The target is a response regulatory domain-containing protein from Pseudovibrio.

Target sequence: MIYVIEDDPSVRDAICCLFEELGLRTKTYIDGESFLEGVSPKQSDIVFVDLALPGMNGIDLIRRLSAVTYPPQIVAMTGLPRRDLDQIFPAGNKPCIVRKPLEEKSLLQFVPA

Starting minibinder sequence: MSRSERLMALYRGSVKYALESPDSEVLERQLDFLRRRIAKESDPEFRAELEEMYAEVARRLASQ

A model of the two together, with the target as the first chain:
Amino acid sequence: MIYVIEDDPSVRDAICCLFEELGLRTKTYIDGESFLEGVSPKQSDIVFVDLALPGMNGIDLIRRLSAVTYPPQIVAMTGLPRRDLDQIFPAGNKPCIVRKPLEEKSLLQFVPA
Amino acid sequence: MSRSERLMALYRGSVKYALESPDSEVLERQLDFLRRRIAKESDPEFRAELEEMYAEVARRLASQ
Repeated sequence: MIYVIEDDPSVRDAICCLFEELGLRTKTYIDGESFLEGVSPKQSDIVFVDLALPGMNGIDLIRRLSAVTYPPQIVAMTGLPRRDLDQIFPAGNKPCIVRKPLEEKSLLQFVPA
Repeated sequence: MSRSERLMALYRGSVKYALESPDSEVLERQLDFLRRRIAKESDPEFRAELEEMYAEVARRLASQ
């Protein structure tokens, strides 16, 4: 399963449709709270998280998802400058990162063919 | 909605976040992407949409 946590409805729809066109089952959530209430992701799952979420911020969501024995693959989507990312995610606990601008090939590099 | 229309929505979402950034590196990264994407776009309506995004980001960068 692919999960996408993104609050912008146009961006969320665009990403969802991109993956579904490739036959990849996708579910979307508008915030971290609704995701955590509805989902316990499995190790085989992939979770795309926008860092700039309302409510629970995406950094805290990623930390919670990573704190289990068999976490899913986590991909952070972010508009932050490169310098800030090294401060947020120190070596040894860094998720996969896609820097904005978001484009098709950047998102597709993390999903199976 | 076509694939190209969905890609434009994706790009506009990224522009929205870039316009809110105080960091010129973020704005410059966005302009570089839009310039390259405009060079590849053959559809005049989509090219015009991309050029509007470019102008918007360029104006924001110039105002800093």

All structures and changes in binding described here came from computation, not from experiment.

## Variant 1: K40E

K40E, in the binder's second helix, ranked better and became the parent sequence. Neither side chain made steady contact with the target, so any benefit was probably indirect. Elsewhere, binder R6 gained contact with target L18 and a salt bridge to target E104, while binder R3 and E25 lost bridges to target E21 and R99, respectively.

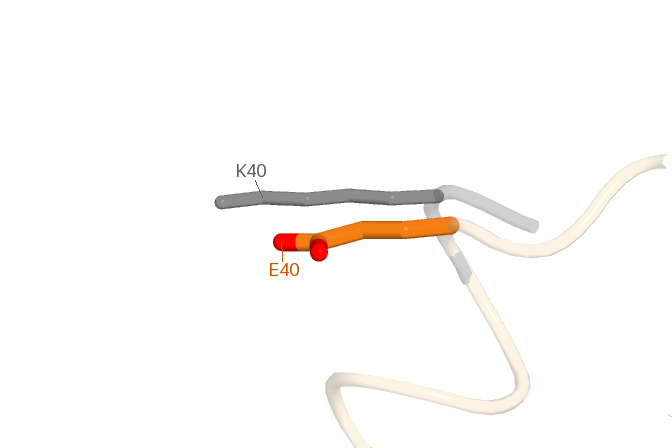
K40E, with the old side chain gray and the new one orange; target residues, blue in these close-ups, are too distant to appear. Only one of the repeated predictions is pictured each time, with dashes for its possible hydrogen bonds; the description keeps to bonds found in a majority of the models.

## Variant 2: A9I

A9I, in the first helix, ranked far worse. Alanine had rested against target S10, and isoleucine also reached target A14. However, binder M1 lost A14, and binder R6 lost target L18 and E104, suggesting that the branched side chain disturbed how the helix sat.

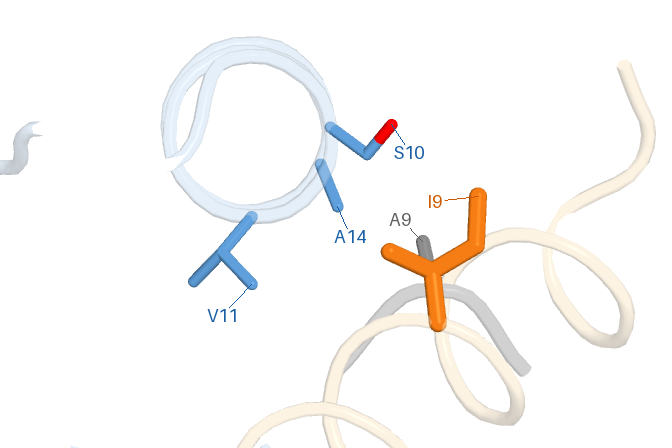
A9I beside target S10, V11 and A14.

## Variant 3: R6N

The first-helix mutation R6N ranked worse than the parent sequence. Arginine had lain along target A14, C17 and L18 and formed salt bridges with E21 and E104. Asparagine kept only A14, probably because it lacked both the reach and the charge.

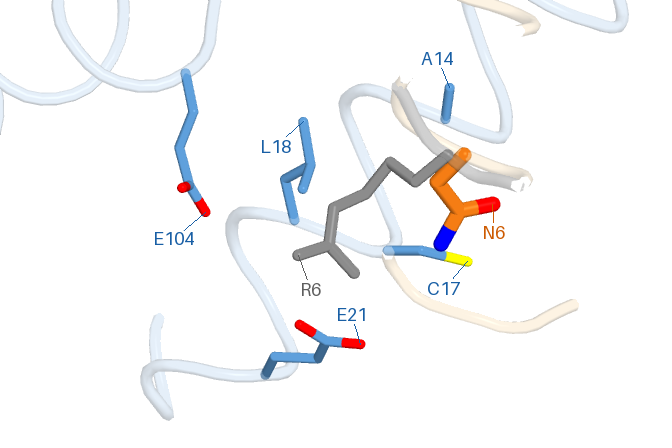
R6N with target A14, C17, L18, E21 and E104.

## Variant 4: R3N

With R3N, near the start of the first helix, the design ranked far worse. The salt bridge to target E104 gave way to a faint contact with target E21, and binder R6 lost its own bridge to E104. Removing a positive charge beside these glutamates was the likely cost.

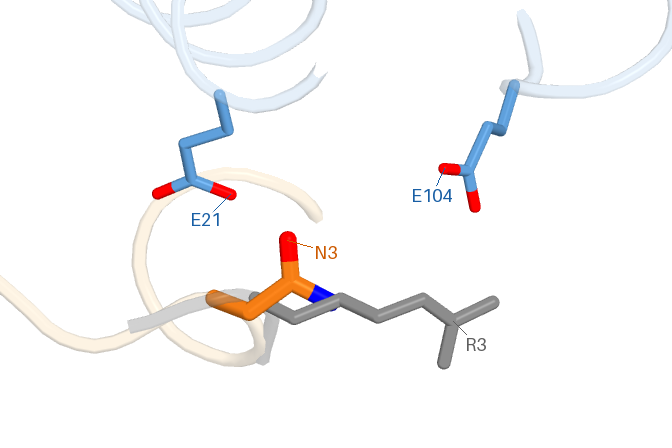
R3N near target E21 and E104.

## Variant 5: Q30Y

Q30Y, in the second helix, ranked worse. Glutamine had leaned on target P101, and tyrosine touched both P101 and K100. Binder R29 lost its contact with P101, so the rigid ring may have crowded its neighbor.

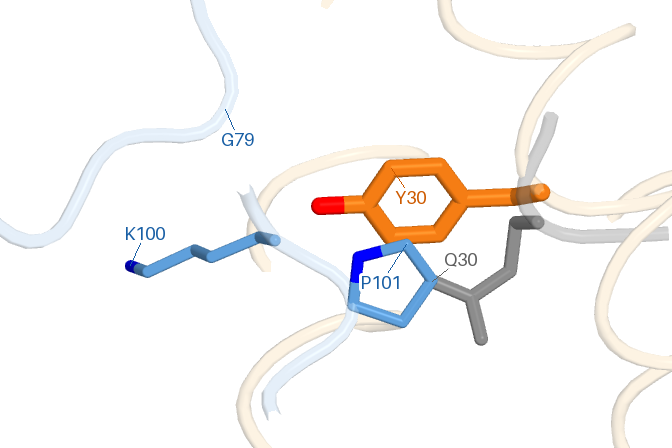
Q30Y against target G79, K100 and P101.

## Variant 6: G13E

The variant carrying G13E in the first helix ranked worse. Glycine had only grazed target D8 and V11. Glutamate contacted V11 and formed a salt bridge with target K100, but it also came close to target E6 and D50. Repulsion from these acids may have outweighed the new bridge.

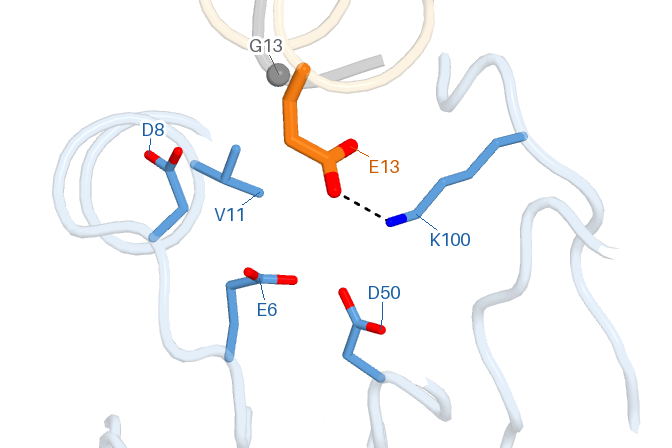
G13E among target E6, D8, V11, D50 and K100.

## Variant 7: L7K

L7K, also in the first helix, ranked better and joined K40E in the parent sequence. Leucine had lain against target E104, whereas lysine only brushed it, and binder L10 gained contacts with target E103 and E104. A positive charge plausibly suited this acidic patch, even without a salt bridge.

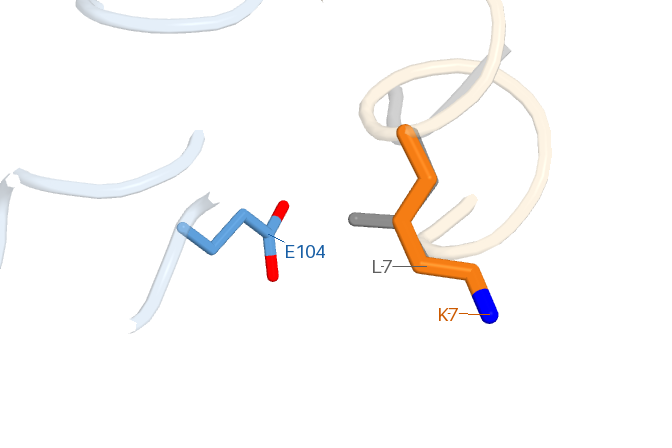
L7K next to target E104.

## Variant 8: R3K

R3K ranked about the same as the parent sequence and was not kept. Lysine made only slight contact with target E104, where arginine had formed a salt bridge. Together with R3N, this suggested that positive charge mattered more here than the bridge itself.

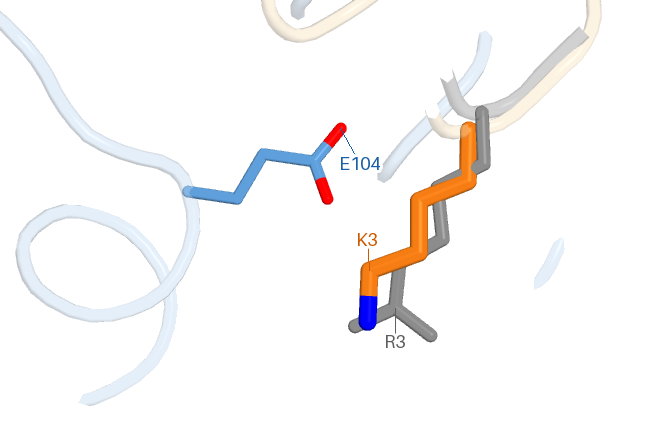
R3K next to target E104.

## Variant 9: L10Y

L10Y, midway along the first helix, ranked far worse. Leucine had nestled among target A14, I15, L102, E103 and E104. Tyrosine kept A14 and L102, reached V11 and hydrogen-bonded to the L102 backbone, but lost the rest as the binder shifted. The ring was probably too large for this largely hydrophobic site.

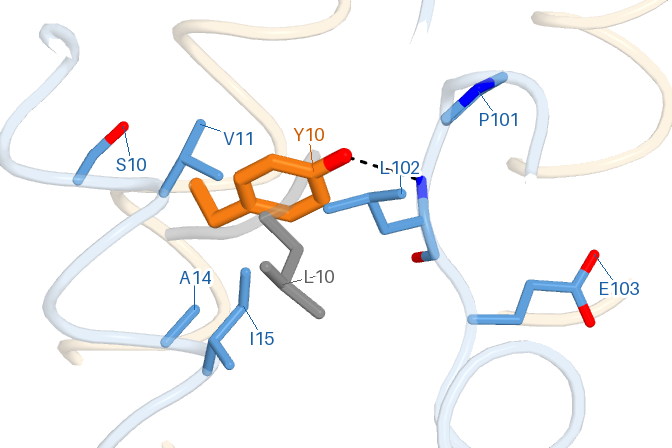
L10Y with target S10, V11, A14, I15 and P101 to E103.

## Variant 10: K16P and E25D

Together, K16P in the first helix and E25D in the second ranked far worse. Aspartate preserved the salt bridge to target R83, but proline lost the one lysine had made to target D8. Binder Y17 also moved from target A52 and K100 to L80. Helix-breaking proline was the likelier cause, though neither mutation was tested alone.

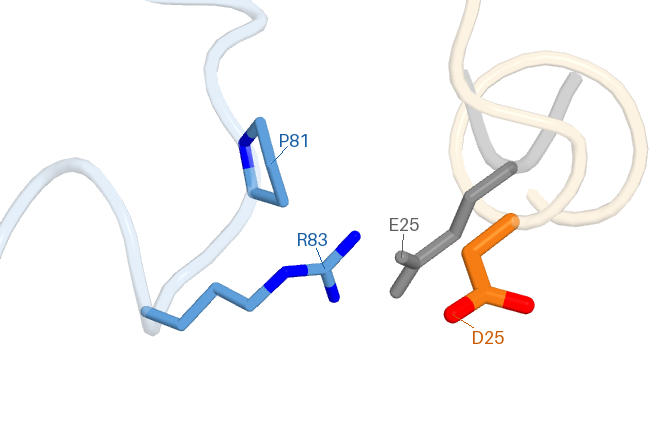
E25D near target P81 and R83.

## Variant 11: Q30M

Q30M left the ranking essentially unchanged, and the parent sequence stayed as it was. Methionine rested on target P101 just as glutamine had. Unlike tyrosine, both are slender and flexible, which may explain why either fitted.

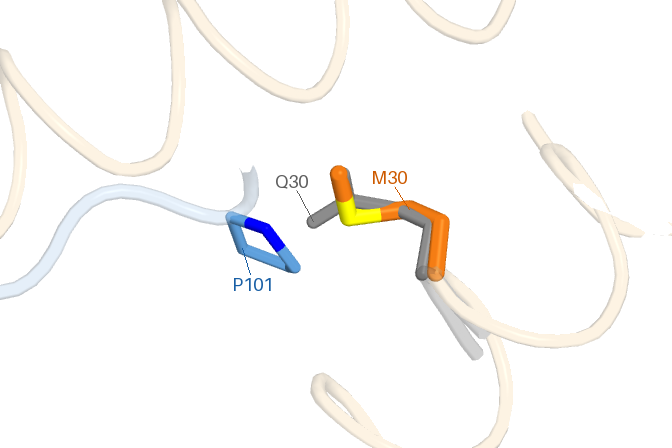
Q30M against target P101.

## Variant 12: D23K

D23K, in the loop between the helices, ranked level with the parent sequence and was set aside. Aspartate had paired with target R83, whereas lysine paired with target D84 and touched P81. With both charges available on the target, one salt bridge apparently substituted for the other.

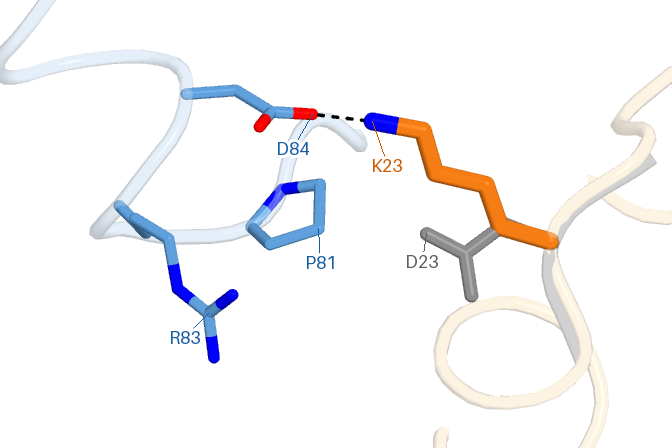
D23K with target P81, R83 and D84.

## Variant 13: R6Y

The R6Y variant ranked far worse. Tyrosine retained target A14 and C17 but lost L18 and the salt bridges to E21 and E104. As with asparagine, a neutral side chain seemed unable to replace arginine's combination of length and charge.

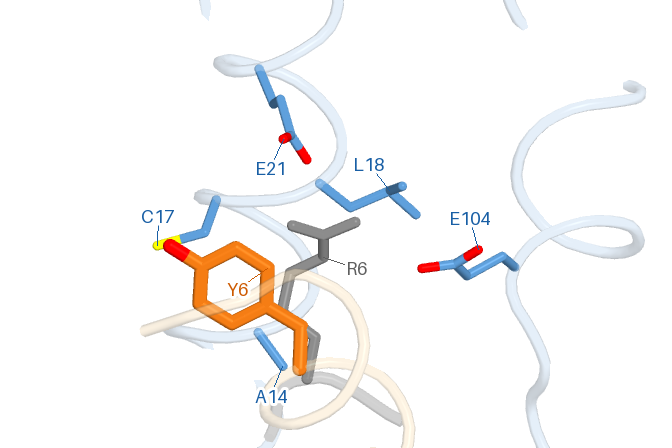
R6Y with target A14, C17, L18, E21 and E104.

## Variant 14: R6Q and S14V

Combining R6Q and S14V in the first helix gave a design that ranked far worse. The binder adopted a different pose, with glutamine on target P101, away from arginine's former partners. Valine lay on target L18, whereas serine had touched P101 and hydrogen-bonded to the target L102 backbone. Either loss could have dislodged the binder.

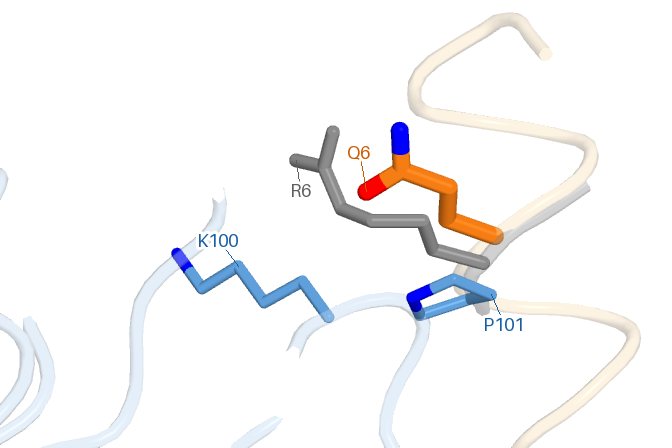
R6Q near target K100 and P101, with the old binder laid onto the new pose.

## Variant 15: D23W and R29D

The pairing of D23W in the loop with R29D in the second helix ranked worse. Tryptophan traded the salt bridge to target R83 for contact with target L80 and P81. Despite the like charge of target R99, binder R29 had lain against R99 and P101 and hydrogen-bonded to the K100 backbone; the shorter aspartate held none of these. The two effects could not be separated.

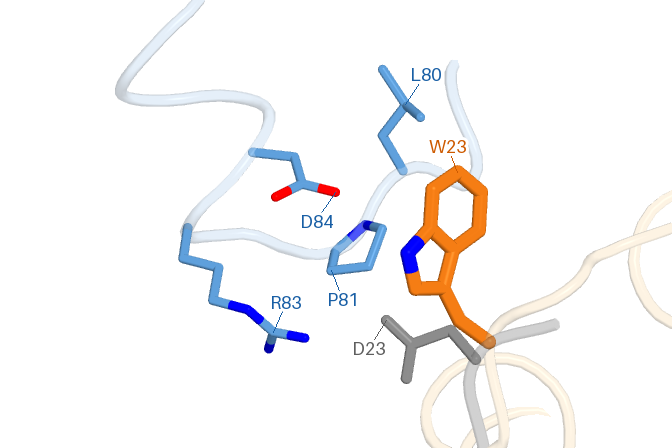
D23W with target L80, P81, R83 and D84.

## Variant 16: V26E and Q30M

V26E with Q30M, both in the second helix, ranked better, and both were kept. Valine had scarcely reached target G79, while glutamate contacted target P81 and formed a salt bridge with R99. Methionine maintained the contact with target P101. Since Q30M alone had made little difference, V26E probably supplied the gain, though it may have needed the methionine.

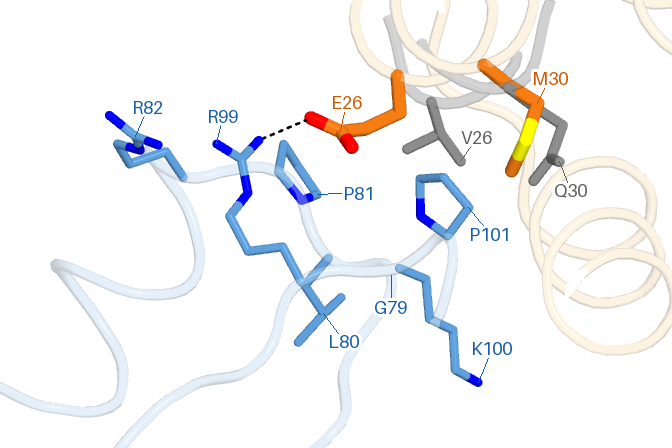
V26E and Q30M with target G79 to R82 and R99 to P101.

## The final design

The best design carried K40E, L7K, V26E and Q30M. It ranked far better than the start, and its interface was predicted with confidence.

Final sequence: MSRSERKMALYRGSVKYALESPDSEELERMLDFLRRRIAEESDPEFRAELEEMYAEVARRLASQ

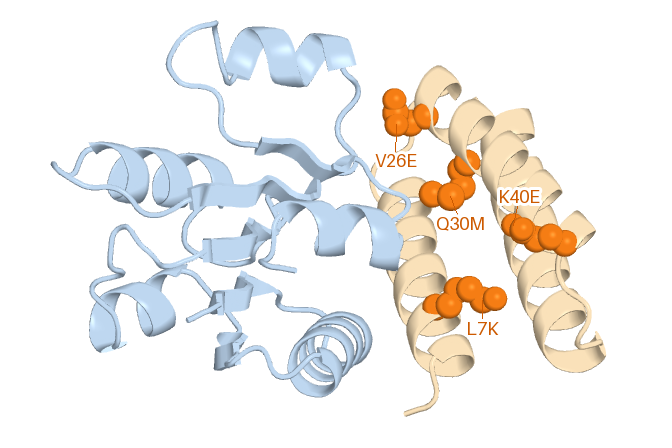
The final complex, with the target pale blue, the binder pale orange and the mutated side chains as orange spheres.

## What this target wants

On the binder's first helix, the predictions favored positive charge facing target E21 and E104: arginine at position 6, arginine or lysine at 3, and lysine at 7. They preferred leucine at 10, against target A14, I15 and L102, and small residues at 9 and 13. Binder S14 bonded to the target L102 backbone and binder Y17 lay against target A52, though neither was varied alone.

On the second helix, they favored glutamate at 26, facing target R99, and a flexible side chain at 30, over target P101. Binder R29 and F33 completed this side of the modelled interface. Loop position 23 accepted either charge, and glutamate was preferred at 40, away from the target.

The predictions argued against neutral residues at binder positions 3 and 6, more bulk at 9, tyrosine at 10 or 30, an acid at 13 and, less certainly, proline within the first helix. Added contacts often failed to help when they disturbed existing ones.